Designing a nanobody against a Pelotomaculum sulfur transfer protein

The target is a sulfur transfer protein from Pelotomaculum.

Target sequence, possibly one domain of the protein: MVTVKLHTFLKKYHPAGGEVNRIEYRKGMTVQEVLEHLGLDAGAVGLILVNSRLARANCELAEGDAIDLYPVFGGG

Starting nanobody, numbered sequentially rather than by an antibody scheme: EVQLVESGGGQVETGGSLRLSCQASGSVSSIFITAWFRQRPGKEREFVATIVSSDGETTYGSSVKGRFTISRDNAKSTVYLQMNSLKPEDTAVYYCYALLRRGSSWGQGTQVTVSS

Predicted starting complex, target first:
């Protein structure tokens, strides 16, 4: 399992997922796949943390990783 | 564009306090989130704290919660990190980070050294 915390405006766009989401881990899983699972466009996410470290969408995850997602403003 | 300048770093003994400042210039109204990260010797850059521009909501890393406080002064376009009860483990280069509507910006960092 990995856990995903949605911050600020991302919480507003995914109220059914609440503040924290749990996703089954799969070997080779990346942050990009987590975004797709949550229905989030990568362009709407500005800050990605994996275990409190700055990460990119192509970051490969491990079992039990904690992910924090913050939005980007703008884009229209 | 936004430029970030950190200040307030230095050397302090265990148990001491320091206050870091991050002054923003340029298109400061486009900053959505200001954050502090730090890079400890031999480690990757890690999250310390955030403050959201619109409502002032703050979030802290678990290792600093209860000891560090992020705050802001909008008139000065400045975000602060008050660091209390400092430990040798807090020794790091502290970086200011701004998330903008389009892109992001980093400061150059300020060294904090906590002696035992």

Every structure and binding effect described here is a computational prediction, not a measurement.

1. The first round changes the binder's Phe32 to Ile in CDR1, where the phenyl ring rests against the target's Pro71 and Phe73. With this replacement, predicted affinity stays about where it was, and the starting design remains the current lead. Ile32 meets target Val72 instead, while binder Glu57 and Thr59 pick up target Thr8 and Tyr70, and binder Tyr97 leaves target Leu47. These gains and losses may roughly cancel.

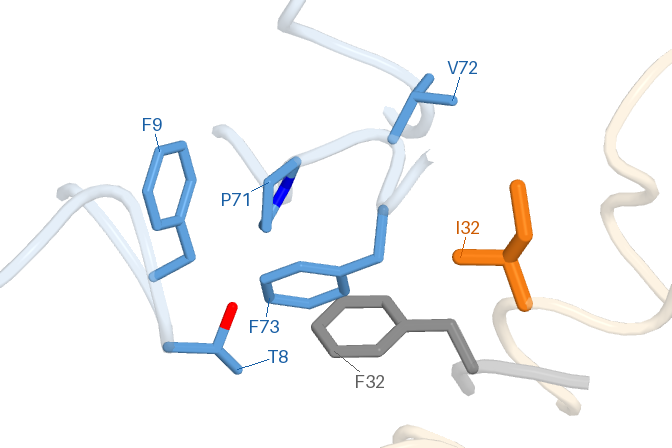
Phe32 to Ile near target Pro71, Val72 and Phe73, with the old side chain gray, the new one orange and target residues blue. Each close-up shows one of several predicted models, with close polar atoms joined by dashes; the description keeps to bonds found in a majority of the models.

2. Next comes Thr59 to Lys in the binder's CDR2, where the threonine only grazes target His7 and Tyr70. Given this replacement, the binder will likely bind the target worse, so Thr59 stays. The variant has no reliably modelled pose, and we can only suspect that a long, charged side chain is hard to accommodate here.

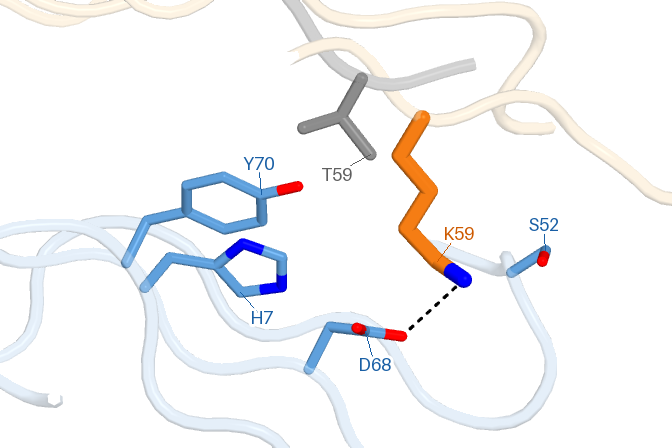
Thr59 to Lys, with target His7, Ser52, Asp68 and Tyr70.

3. At the same site, Thr59 to Gly removes the side chain that brushes target His7 and Tyr70. Following this replacement, the complex shows greatly improved predicted binding, and the variant becomes the current lead. Gly59 hardly reaches Tyr70, but the nanobody shifts: its Ile33 trades target Tyr70 for Gly46, and its Phe47 and Thr50 settle against target Leu47. The benefit probably comes from this reseating, which glycine's small size or backbone freedom may allow.

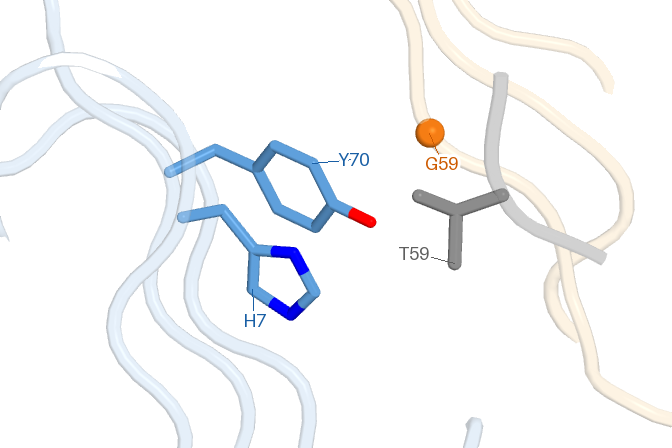
Thr59 to Gly, beside target His7 and Tyr70.

4. This round takes binder Gly59 to Leu, at a position that now just skims target Tyr70. Relative to the current lead, computed binding deteriorates sharply, and the glycine is kept. No trustworthy pose emerges, though a bulky side chain plausibly obstructs the seating that glycine permits.

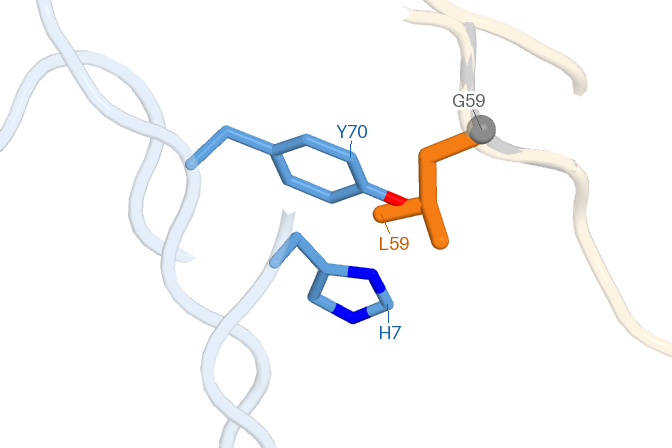
Gly59 to Leu, overlaid on the earlier design's pose, with target His7 and Tyr70.

5. In the binder's CDR3, Tyr97 to Val replaces a ring that lies against target Leu54. For this variant, we'd expect binding to be much weaker than the current lead's, so Tyr97 stays. The variant cannot be placed on the target with confidence. Valine is hydrophobic, but it may be too short to cover the leucine as the ring does.

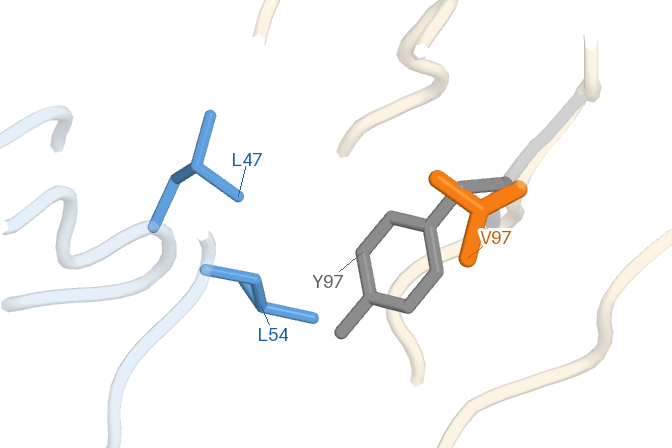
Tyr97 to Val, overlaid on the earlier design's pose, with target Leu47 and Leu54.

6. Back in CDR1, the replacement is Ile33 to Tyr; the isoleucine sits on the target's strand residues Gly46 and Leu47. With tyrosine here, the binder's predicted affinity falls, and Ile33 is retained. Tyr33 lies against target Tyr70 and Pro71 and hydrogen-bonds to the Pro71 backbone. Meanwhile binder Phe47 loses target Leu47, and binder Ser54 and Asp55 lose their hydrogen bond and packing, respectively, with target Gly74. The new contacts apparently do not repay what the larger ring disturbs.

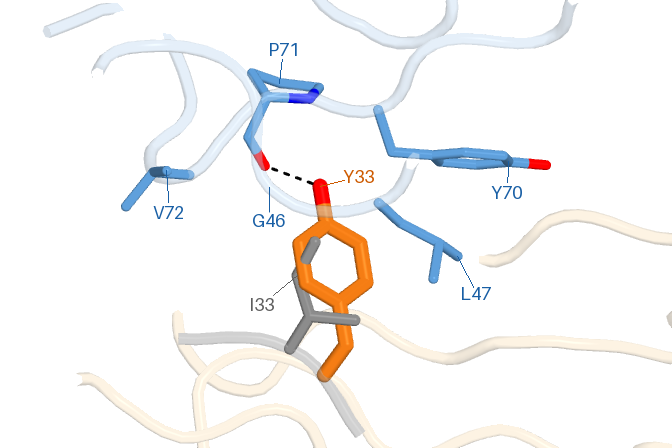
Ile33 to Tyr, among target Gly46, Leu47, Tyr70 and Pro71.

7. Ile33 to Leu moves the branch point of the same binder side chain over target Gly46 and Leu47. If the binder is given leucine, it will likely bind about as well as before, and the current lead is unchanged. Leu33 keeps Leu47 but not Gly46, which suggests that aliphatic contact with Leu47 matters more than the exact shape.

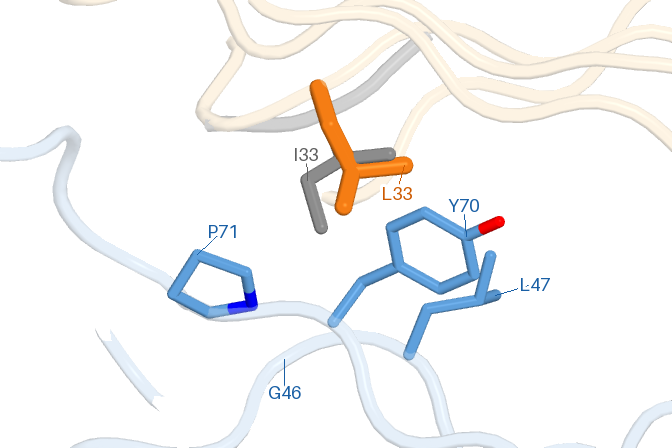
Ile33 to Leu, with target Gly46, Leu47, Tyr70 and Pro71.

8. Gly59 to Glu puts a carboxylate where the binder's CDR2 makes only glancing contact with target Tyr70. Following this replacement, the modelled complex shows severely impaired binding, so Gly59 stays. The pose is too uncertain to read contacts from. Since positive, negative and hydrophobic side chains all fare poorly here, size is a likelier cause than charge.

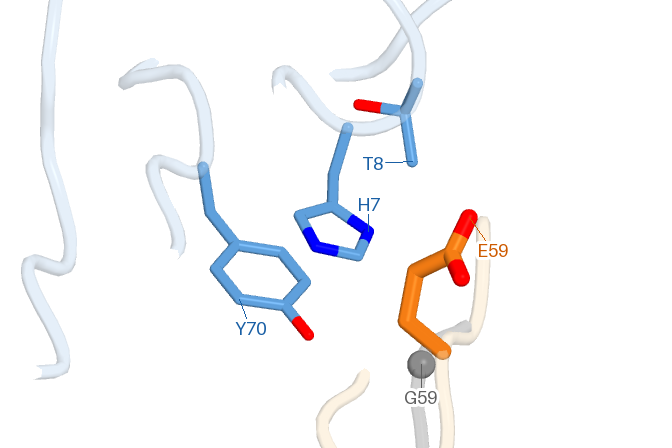
Gly59 to Glu, near target His7, Thr8 and Tyr70.

9. Elsewhere in CDR2, Val52 to Asn replaces a side chain that sits loosely beside target Thr8 and the stretch from Pro71 to Gly74. Relative to the current lead, predicted binding improves, and Asn52 is carried forward. It hydrogen-bonds to the backbone of target Pro71 and Val72 and leans on Phe73, although binder Phe47 loses target Leu47. The amide probably helps by satisfying exposed backbone groups, which valine's side chain cannot do.

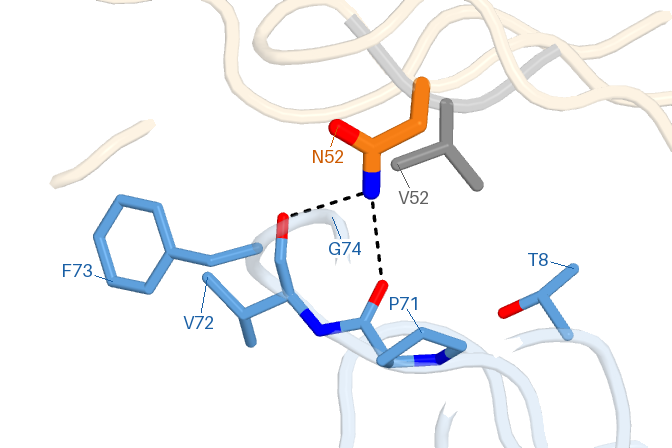
Val52 to Asn, with target Thr8 and Pro71 through Gly74.

10. This round changes Thr50 to Tyr in the binder's CDR2, where threonine nestles against target Leu47 and Tyr70. With this replacement, computed affinity falls steeply, and Thr50 stays. Tyr50 touches the same residues, so the contacts do not explain the loss. A rigid ring may simply fit the space badly.

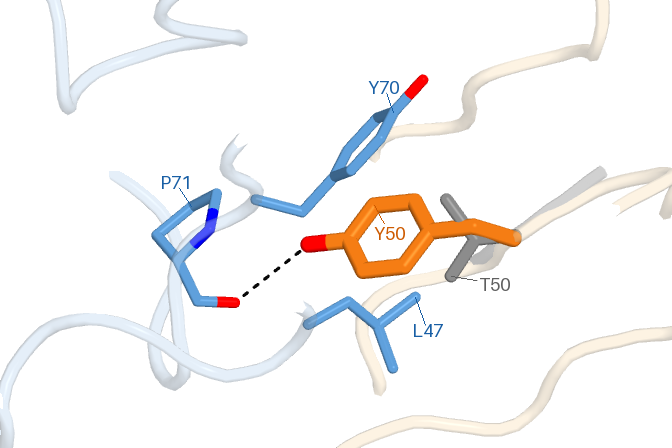
Thr50 to Tyr, against target Leu47 and Tyr70, with Pro71 nearby.

11. Ile33 to Ser puts a small polar group where the binder covers target Gly46 and Leu47. Given serine, the binder is predicted to bind worse, and it keeps its isoleucine. Ser33 makes no persistent contact with the target, and binder Asn52 loses its hydrogen bond to target Pro71. Taken with tyrosine and leucine, this points to a need for a medium-sized aliphatic side chain.

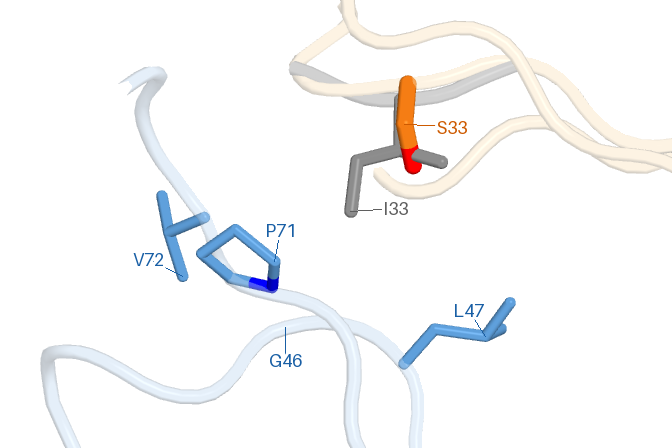
Ile33 to Ser, with target Gly46, Leu47, Pro71 and Val72.

12. Asn52 to Asp alters the binder amide that bonds to the backbone of target Pro71 and Val72 and rests on Phe73. Following this replacement, the complex shows heavily impaired predicted binding, so Asn52 is kept. Asp52 still touches Phe73 but bonds to that residue's backbone instead. Binder Phe32 moves from target Phe73 to Gly75, and binder Phe47 and Asp55 lose their packing against target Ser52 and Gly74. A carboxylate cannot donate hydrogen bonds to backbone carbonyls, which probably drives the rearrangement.

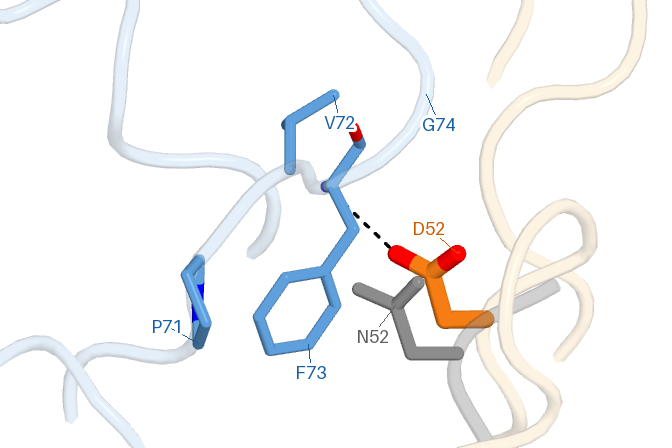
Asn52 to Asp, along target Pro71, Val72, Phe73 and Gly74.

13. Thr50 to Met lengthens the binder side chain that meets target Leu47 and Tyr70. Relative to the current lead, modelled binding is essentially unchanged, and Thr50 remains. Met50 keeps both partners, while binder Phe47 loses its packing against target Ser52. A flexible chain can presumably adapt to this space in a way that tyrosine cannot.

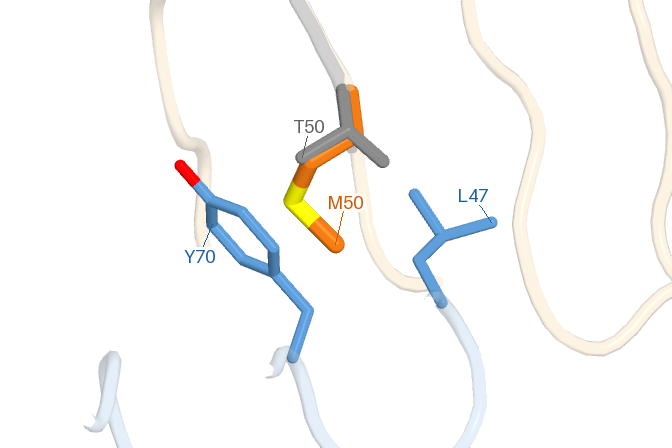
Thr50 to Met, beside target Leu47 and Tyr70.

14. The next replacement is Glu57 to Ser in the binder's CDR2, where glutamate lies against target Thr8. For this variant, we'd expect binding to be stronger than the current lead's, and it takes over as the lead. Ser57 also touches Thr8, so the contacts offer no clear explanation. A small, neutral hydroxyl side chain may be cheaper to tuck against the target than a carboxylate.

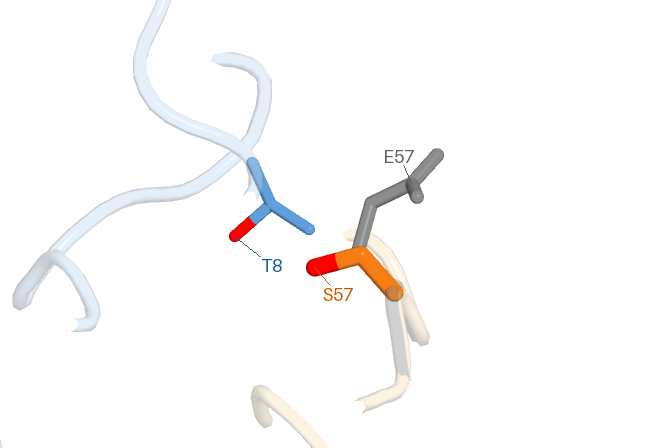
Glu57 to Ser, next to target Thr8.

15. Gly59 to Thr restores the binder's original residue where glycine scarcely meets target Tyr70. With threonine back, predicted affinity drops a long way, and Gly59 stays. Thr59 now presses on Tyr70, but binder Thr50 loses target Leu47 and binder Ser57 loses target Thr8. The side chain seems to act as a wedge, making its own contact at its neighbours' expense.

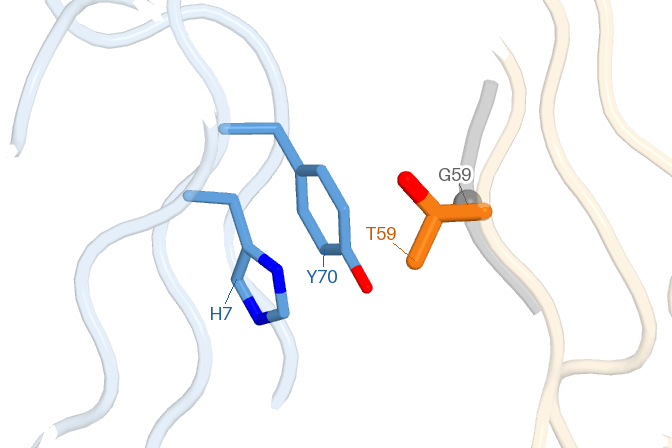
Gly59 to Thr, with target His7 and Tyr70.

16. Ser57 to Leu places a larger, hydrophobic group where the binder's serine touches target Thr8. If the binder is given leucine, it is expected to bind far worse, so Ser57 is retained. Leu57 still reaches Thr8, but binder Asn52 loses its hydrogen bond to target Pro71. Since glutamate also trails serine, bulk here may be the problem, with leucine perhaps nudging CDR2 out of position.

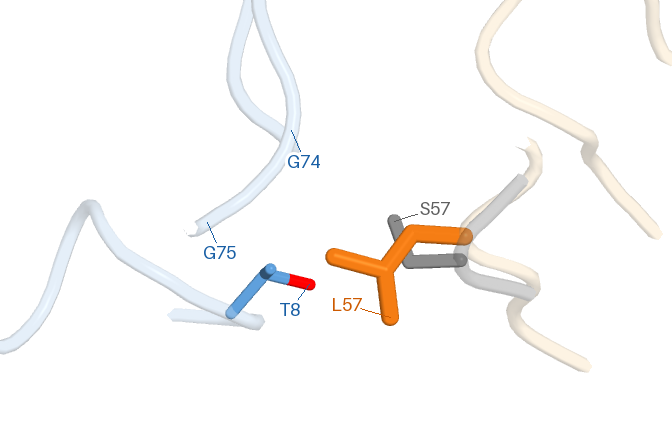
Ser57 to Leu, near target Thr8, Gly74 and Gly75.

The best design overall is the lead from round 14, which carries Thr59 to Gly, Val52 to Asn and Glu57 to Ser. It is predicted to bind far better than the starting nanobody, and its interface is modelled with confidence.

Final sequence: EVQLVESGGGQVETGGSLRLSCQASGSVSSIFITAWFRQRPGKEREFVATINSSDGSTGYGSSVKGRFTISRDNAKSTVYLQMNSLKPEDTAVYYCYALLRRGSSWGQGTQVTVSS

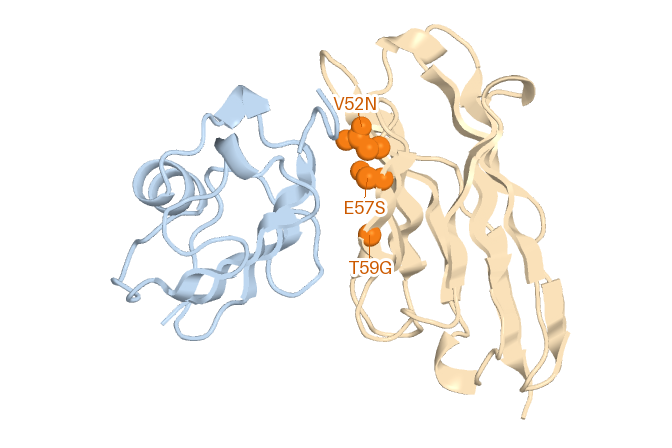
The whole final complex, with the target pale blue, the binder pale orange and the side chains that differ from the start as orange spheres.

The predictions favor a binder that covers this target's hydrophobic surface and hydrogen-bonds to the backbone of its C-terminal tail. The nanobody's framework residues Phe37, Phe47 and Trp106, with Tyr97 and Leu99 in CDR3, together cover target Gly46, Leu47, Leu49, Leu54 and Tyr70. Binder Phe47 also pairs backbone to backbone with target Ser52, and binder Glu44 forms a salt bridge with target Arg53. Of these binder positions only 97 is varied, and there the ring is strongly preferred to valine. Alongside them, binder position 33 does best with isoleucine or leucine, and position 50 with threonine or methionine.

Along the target's tail, the favored arrangement has a neutral amide at binder position 52 bonding to the backbone of target Pro71 and Val72, with binder Ser54 and Asp55 bonding to that of target Gly74 and Gly75. Binder position 32 accepts either phenylalanine or isoleucine. The end of CDR2 is best kept small, with serine at 57 and, above all, glycine at 59. On the binder, the predictions argue against tyrosine at 33 or 50, serine at 33, aspartate at 52, and bulk at 57 or 59, even where the replacement makes a new contact of its own.